The target is a NIPSNAP family protein from Pseudomonas.

Target sequence: MITCHVKYVIDPYQVAAFERYSRQWIGIVTRLGGYHHGYFLPAEGANNIAYCMFSFASLADYERYRQQSAQDAECVGLVEEATELKFIVSYERSFLRPVLE

Starting nanobody, numbered sequentially along the chain: EVQLVESGGGLVQAGGSLRLSCAASGFISSNYNATWYRQAPGKEREWVAAITSGGSTYYADSVKGRFTISRDNSKNTVYLQMNSLKPEDTAVYYCNVKDKKGPYYFEDYWGQGTQVTVSS

Here is the predicted structure of the unmutated complex.
Amino acid sequence: MITCHVKYVIDPYQVAAFERYSRQWIGIVTRLGGYHHGYFLPAEGANNIAYCMFSFASLADYERYRQQSAQDAECVGLVEEATELKFIVSYERSFLRPVLE
Amino acid sequence: EVQLVESGGGLVQAGGSLRLSCAASGFISSNYNATWYRQAPGKEREWVAAITSGGSTYYADSVKGRFTISRDNSKNTVYLQMNSLKPEDTAVYYCNVKDKKGPYYFEDYWGQGTQVTVSS
Repeated sequence: MITCHVKYVIDPYQVAAFERYSRQWIGIVTRLGGYHHGYFLPAEGANNIAYCMFSFASLADYERYRQQSAQDAECVGLVEEATELKFIVSYERSFLRPVLE
Repeated sequence: EVQLVESGGGLVQAGGSLRLSCAASGFISSNYNATWYRQAPGKEREWVAAITSGGSTYYADSVKGRFTISRDNSKNTVYLQMNSLKPEDTAVYYCNVKDKKGPYYFEDYWGQGTQVTVSS
């Protein structure tokens, strides 16, 4: 089990664009073999920080997901849109091992 | 231990229909995702259709409009209705269930597969 945590710095004037983007990525992760735990968008405090988390059974499964997404027309289109509109300023990915008890 | 059993495969002529079932023999929660995969001889396994715990469905482009994924939580069963079958749909079909067991965790279950053969 590997869990990916992503911290996003987003454009606070384009949160709606980020929300649309995030909804589509939930579906993409699901169909490409992951389990998406959801996105968390700004509510109170910082107006430009968002998070998501998703899991794969292994790093090998995550690697297959990355390869598949790089060739997937929906994924490519989303990345191109985000690049053009610049609603994601930066992100940081961490790959974590869950401890249940 | 949860075991998944696929059924409903078989031989069918092109243009025909089959309904695959994936039944769980143990406890699964109401918070699971299910995915159908298929693997033809000599090829890599590919995803076919998925359903989330919230009921959203997703389909590979090659099966959109022909296949429908669904589930019946009262029977712990996931279905794949396959219509307008083509010879290229010939494969072993596998059911996968990802059952959420806590924050940021899931248990991963796989069936043994059921053969679907579509003759021209």

All structures and binding effects described here are computed, and none has been measured.

## Variant 1: N33D+K98R

What happens when the binder takes an acid in CDR1 and trades lysine for arginine in CDR3?

Prediction: N33D+K98R is a poorer predicted binder than the starting design, which remains the reference. There, binder N33 rests against target T30 and Y35, and binder K98 against target G33, G34 and Y35. The variant cannot be placed reliably. Aspartate may be costly beside these uncharged residues, but the two substitutions are not separated.

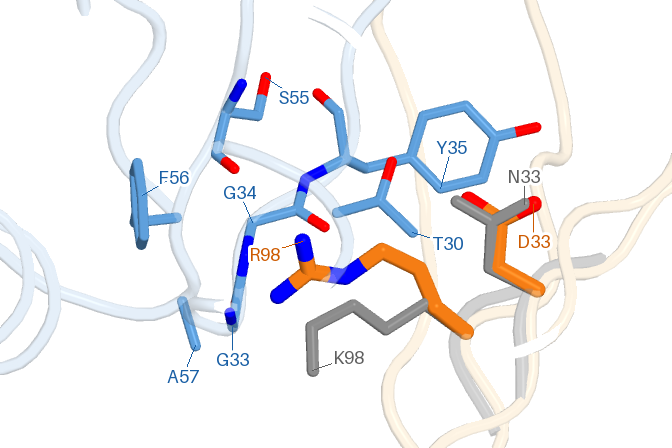
N33D+K98R laid onto the earlier pose near target T30, G33, G34 and Y35, with old side chains gray, new ones orange and target residues blue. In every panel, a dashed line is a polar contact in that particular model; some don't hold up in repeat predictions, and the text doesn't count them.

## Variant 2: G102R+Y104F

How does CDR3 respond to gaining an arginine and losing a tyrosine hydroxyl?

Prediction: Predicted affinity is higher, and G102R+Y104F becomes the reference. Binder G102 had no consistent contact, whereas R102 reaches target L100. F104 keeps the tyrosine's contacts with target H37 and M53 and its backbone hydrogen bond to S55, loses the one to T3, and adds contact with P98.

Elsewhere, binder Y105 gains a hydrogen bond to the target P98 backbone, while binder K98 loses touch with target G34 and Y35. Fuller coverage of the nonpolar P98 and L100 patch may explain the gain, which belongs to the pair.

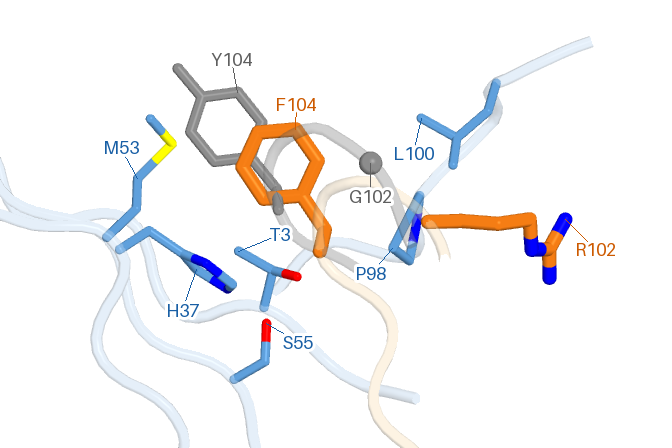
G102R+Y104F with target T3, H37, M53, S55, P98 and L100.

## Variant 3: T52P

What does a proline do at position 52 of CDR2?

Prediction: T52P is a better predicted binder and is carried forward. The binder's threonine only grazed target T30, while proline sits against both I26 and T30 on a target helix. Its compact, nonpolar ring plausibly suits that surface, and its restricted backbone may also steady the loop.

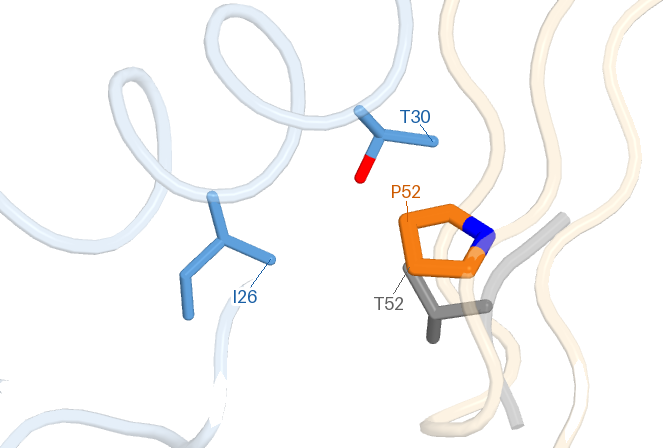
T52P with target I26 and T30.

## Variant 4: K100S

Does it matter if this long, charged CDR3 residue becomes a small, neutral one?

Prediction: Predicted affinity is essentially unchanged, and the reference keeps K100. Lysine and serine both touch target Y35, which suggests that the contact needs neither the positive charge nor the full length of the side chain.

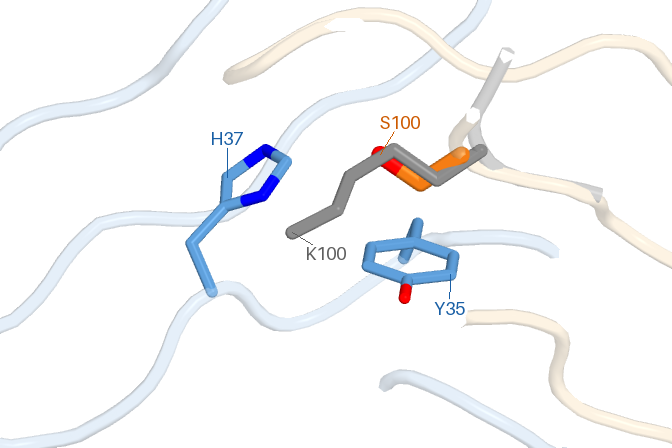
K100S with target Y35 and H37.

## Variant 5: F104I

Can isoleucine stand in for phenylalanine at position 104 of CDR3?

Prediction: F104I is a far poorer predicted binder and is dropped. Binder F104 lies against target H37, M53 and P98, with its backbone hydrogen-bonded to S55. With isoleucine, no dependable arrangement of the complex emerges. Both residues are hydrophobic, so shape probably matters: a shorter, branched side chain may not span the surface that a flat ring covers.

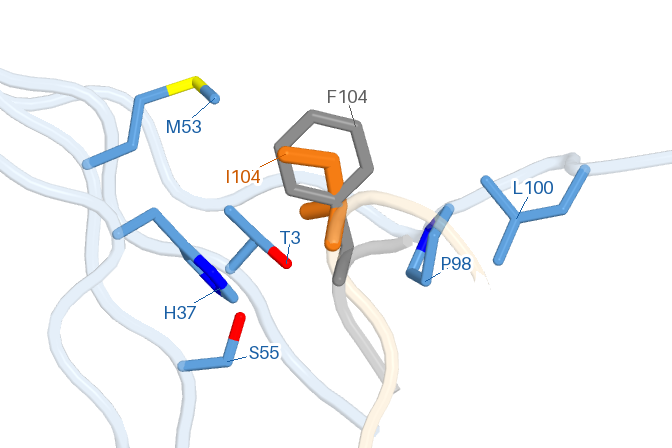
F104I with target H37, M53, S55 and P98.

## Variant 6: Y58Q

What follows when glutamine replaces this CDR2 tyrosine?

Prediction: Predicted affinity is much lower, so Y58 stays. In the reference, binder Y58 lies over target G27 and hydrogen-bonds to the R23 backbone. Glutamine touches target G27 and R31 but lacks that bond, and binder Y37 also loses its hydrogen bond to the target R31 backbone.

New contacts do not compensate, although binder A50 meets target R31 and binder R102 forms a salt bridge with target E101. Tyrosine likely fits because glycine leaves room on the helix for a ring whose hydroxyl can reach the backbone.

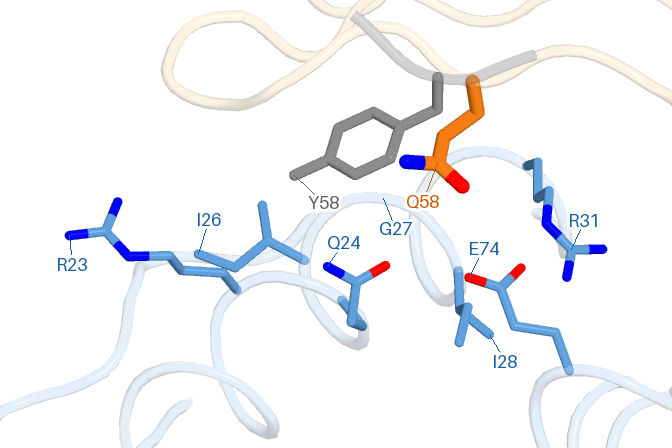
Y58Q with target R23, G27 and R31.

## Variant 7: S29T+K98R

How does arginine at CDR3 position 98 fare alongside a threonine in CDR1?

Prediction: The pair is a better predicted binder and takes over as the reference. Binder K98 touched only target G33. R98 keeps that contact and hydrogen-bonds to the backbone of target T30, G33 and G34, while binder T35 gains contact with target R31. Neither serine nor threonine at binder position 29 engages the target consistently.

Arginine's guanidinium group can donate hydrogen bonds to several carbonyls at once, which suits the exposed backbone where a helix ends. That makes K98R the likelier contributor, though it is not isolated. It also casts suspicion on N33D in variant 1, allowing for the different background.

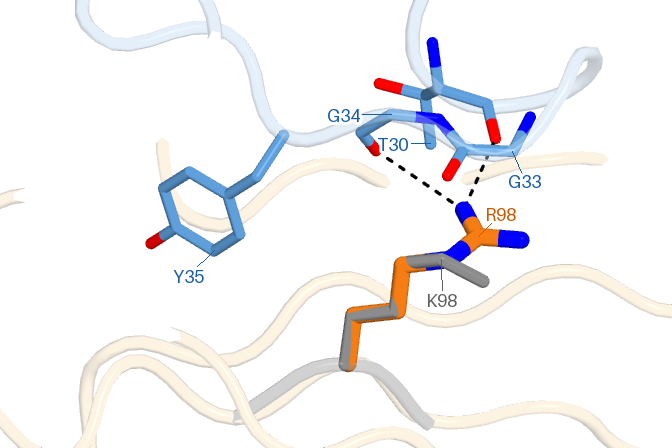
K98R with target T30, G33, G34 and Y35.

## Variant 8: T35Q+K100F

What is the effect of a longer polar residue in CDR1 together with another ring in CDR3?

Prediction: T35Q+K100F gives a far poorer predicted binder, leaving the reference as it is. Binder T35 normally meets target R31, and binder K100 meets target Y35. The variant's position on the target is uncertain. Either replacement could crowd the interface, and tolerance of serine at position 100 need not extend to a bulky ring.

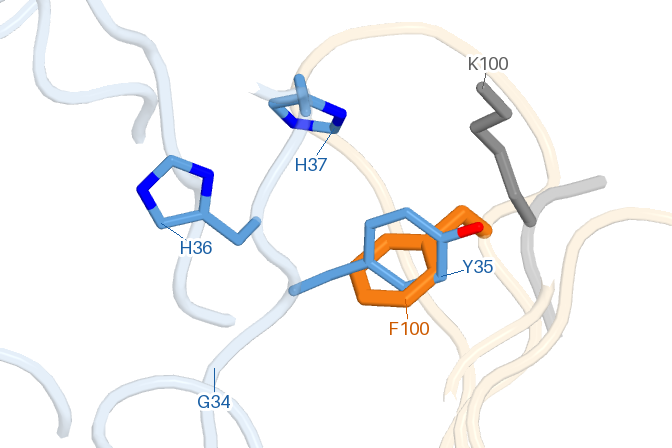
K100F laid onto the earlier pose near target G34, Y35, H36 and H37.

## Variant 9: R98A

What if the side chain at CDR3 position 98 is cut back to a methyl group?

Prediction: Predicted affinity is far lower, and R98 is retained. Alanine cannot supply arginine's hydrogen bonds to the backbone of target T30, G33 and G34, and the modelled complex has no well-defined geometry. This single substitution supports the idea that binder R98 is an anchor.

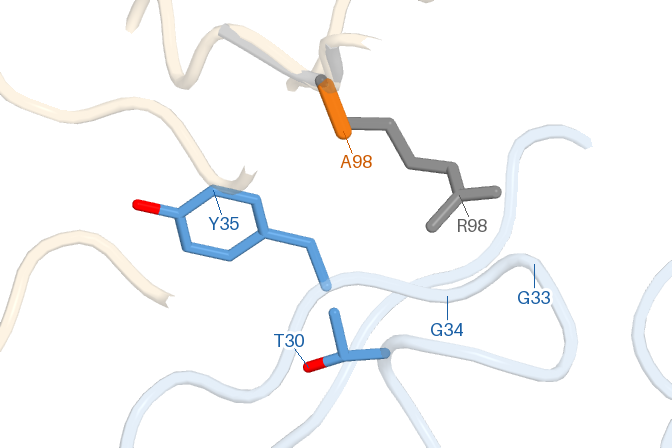
R98A laid onto the earlier pose near target T30, G33, G34 and Y35.

## Variant 10: R98K+F106L

Are two conservative CDR3 substitutions, one basic and one hydrophobic, tolerated together?

Prediction: R98K+F106L is a much poorer predicted binder and is set aside. In the reference, binder R98 bonds to the target backbone, while binder F106 nestles among target M1, Y35, S55, F56 and A57. The variant cannot be positioned with any certainty. Lysine keeps the charge and leucine the hydrophobicity, but each gives up a planar group, and either or both could be responsible.

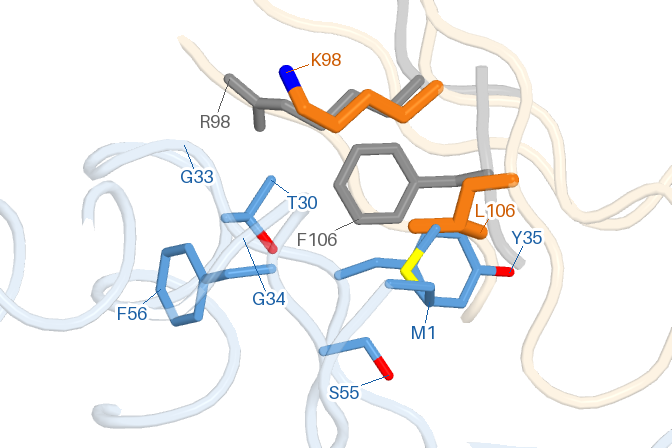
R98K+F106L with target M1, T30, G33, G34, Y35, S55 and F56.

## Variant 11: Y32H+P103V

What comes of putting histidine into CDR1 and valine in place of the CDR3 proline?

Prediction: The outcome is much lower predicted affinity, and neither substitution is kept. Binder Y32 only brushes target Y35, and binder P103 leans on target L100. No trustworthy placement is found for the variant. These modest contacts do not explain so large a loss. Proline may shape the loop that presents binder F104, Y105 and F106, but Y32H could also contribute.

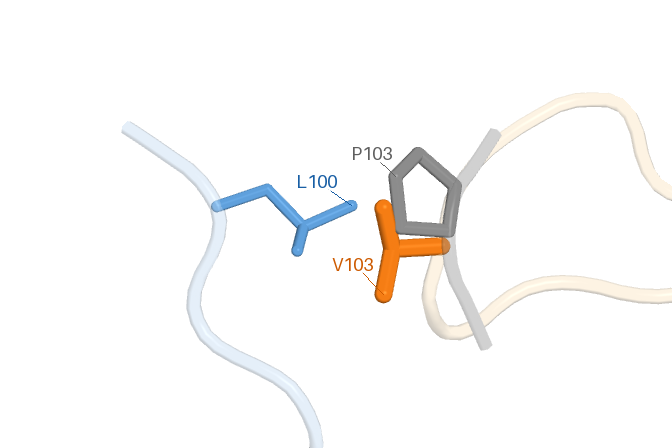
P103V laid onto the earlier pose near target L100.

## Variant 12: R98K+F104Y

What happens if these two CDR3 positions return to their starting residues?

Prediction: This variant is a poorer predicted binder, so the reference stands. Binder Y104 matches phenylalanine's contacts with target H37, M53 and P98 and its backbone bond to S55. Binder K98 still touches target G33 but lacks arginine's hydrogen bonds, and binder T35 loses contact with target R31. The contacts point toward R98K as the main cost, although an effect of the added hydroxyl cannot be excluded.

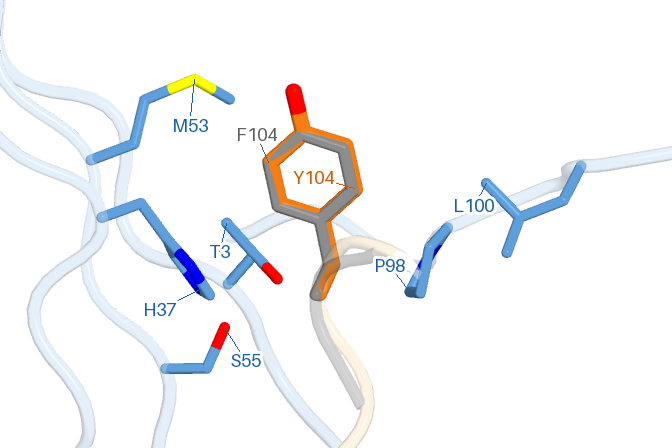
F104Y with target H37, M53, S55 and P98.

## Variant 13: N31A

Does CDR1 need asparagine at position 31, or will alanine serve?

Prediction: Predicted affinity is lower with N31A, and the asparagine stays. The binder residue hydrogen-bonds to target Y35 through its backbone, and alanine preserves that bond. The contacts therefore leave the loss unexplained. The asparagine side chain may help hold CDR1 in shape.

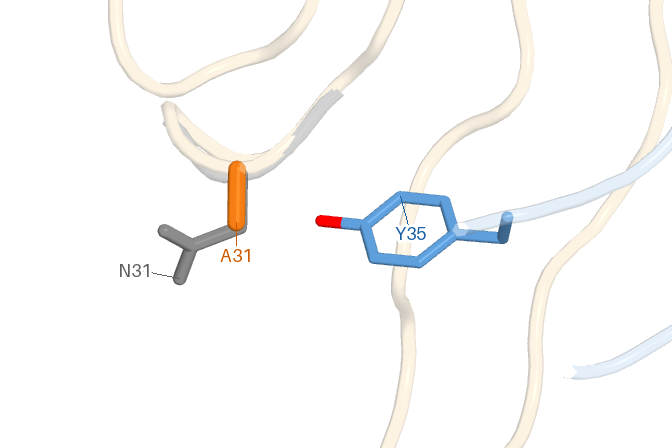
N31A with target Y35.

## Variant 14: N31F

And how does a large aromatic residue behave at the same position?

Prediction: N31F is a far poorer predicted binder and is not adopted. The reference has a backbone hydrogen bond from binder N31 to target Y35, but with phenylalanine the binding mode is unresolved. Both alanine and phenylalanine remove a polar amide that may support the loop, and the ring's bulk could add a further penalty.

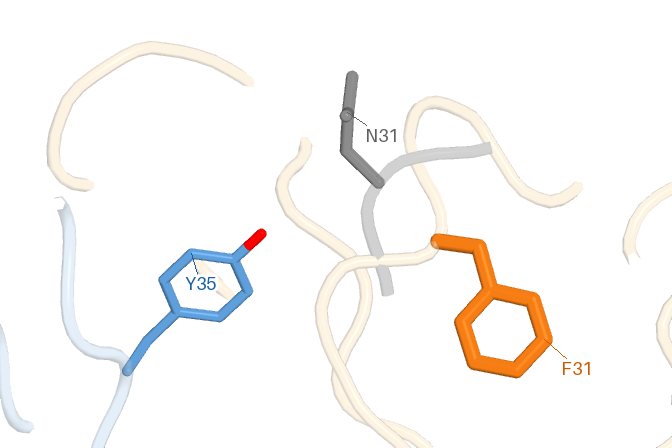
N31F laid onto the earlier pose near target Y35.

## Variant 15: F106I

What does isoleucine do at position 106 of CDR3?

Prediction: Predicted affinity is much lower, and the reference keeps F106. Isoleucine still touches target M1 and Y35 but no longer reaches S55, F56 or A57. Binder F104 gains contact with target T3 yet loses its backbone bond to S55. Binder R102 parts from target L100, and binder T35 from target R31.

The ring seems to fill this site and keep the surrounding loop seated. That reading also fits the result for leucine in variant 10, although it came with R98K.

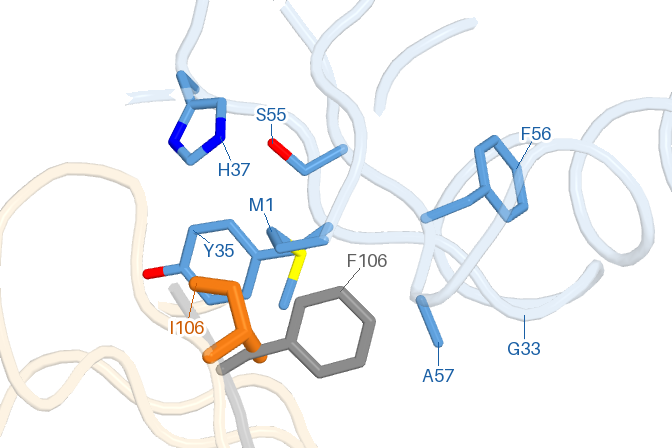
F106I with target M1, Y35, S55, F56 and A57.

## Variant 16: A50M+F104R

How do methionine in CDR2 and arginine at CDR3 position 104 act together?

Prediction: A50M+F104R is a far poorer predicted binder and does not replace the reference. Binder A50 makes only glancing contact with target T30, while binder F104 covers target H37, M53 and P98. The variant yields no reliable complex. Arginine brings charge to a site that has favored aromatic rings, and methionine may be too large for its space, but their effects cannot be separated.

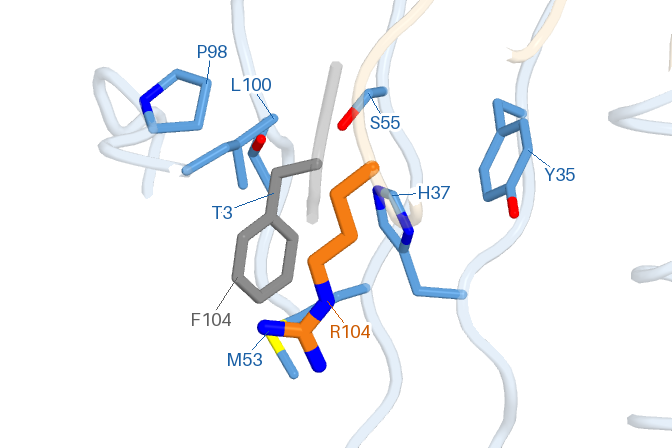
F104R with target H37, M53, S55 and P98.

## What the target favors

The best design overall is variant 7, carrying S29T+T52P+K98R+G102R+Y104F. It is a far better predicted binder than the starting nanobody, and its interface is modelled with confidence.

Final sequence: EVQLVESGGGLVQAGGSLRLSCAASGFITSNYNATWYRQAPGKEREWVAAIPSGGSTYYADSVKGRFTISRDNSKNTVYLQMNSLKPEDTAVYYCNVRDKKRPFYFEDYWGQGTQVTVSS

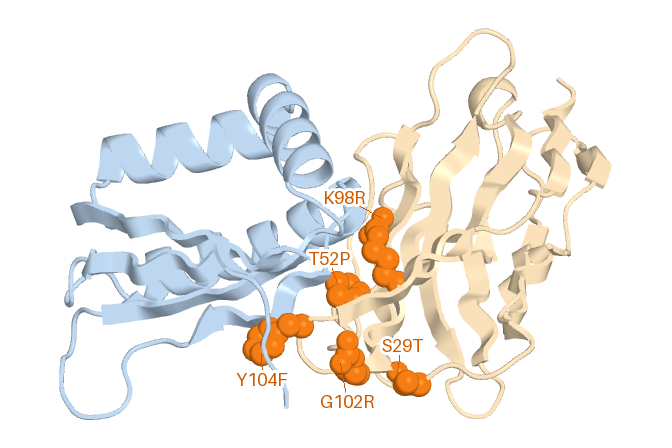
The whole final complex, with the target pale blue, the binder pale orange and side chains that differ from the start as orange spheres.

The predictions favor a CDR3 with aromatic rings at two sites: binder F104 against target H37, M53 and P98, and binder F106 among target M1, Y35, S55, F56 and A57. They also favor arginine at binder position 98, bonding to the backbone of target T30, G33 and G34. Binder R102, P103 and Y105 cover target L100, with Y105 also reaching P98, though none of the three is tested alone.

Along the target helix, the preferred binder residues are a compact proline at 52, against I26 and T30, and a tyrosine at 58, lying over G27 and bonding to the R23 backbone. Binder position 31 does best with asparagine among the residues tried, while position 100 accepts lysine or serine.

The predictions argue against isoleucine at binder position 104 or 106, glutamine at 58, alanine at 98, and alanine or phenylalanine at 31. Lysine at 98, aspartate at 33 and larger residues at 35, 50 or 100 also look unfavorable, but that evidence comes only from paired substitutions.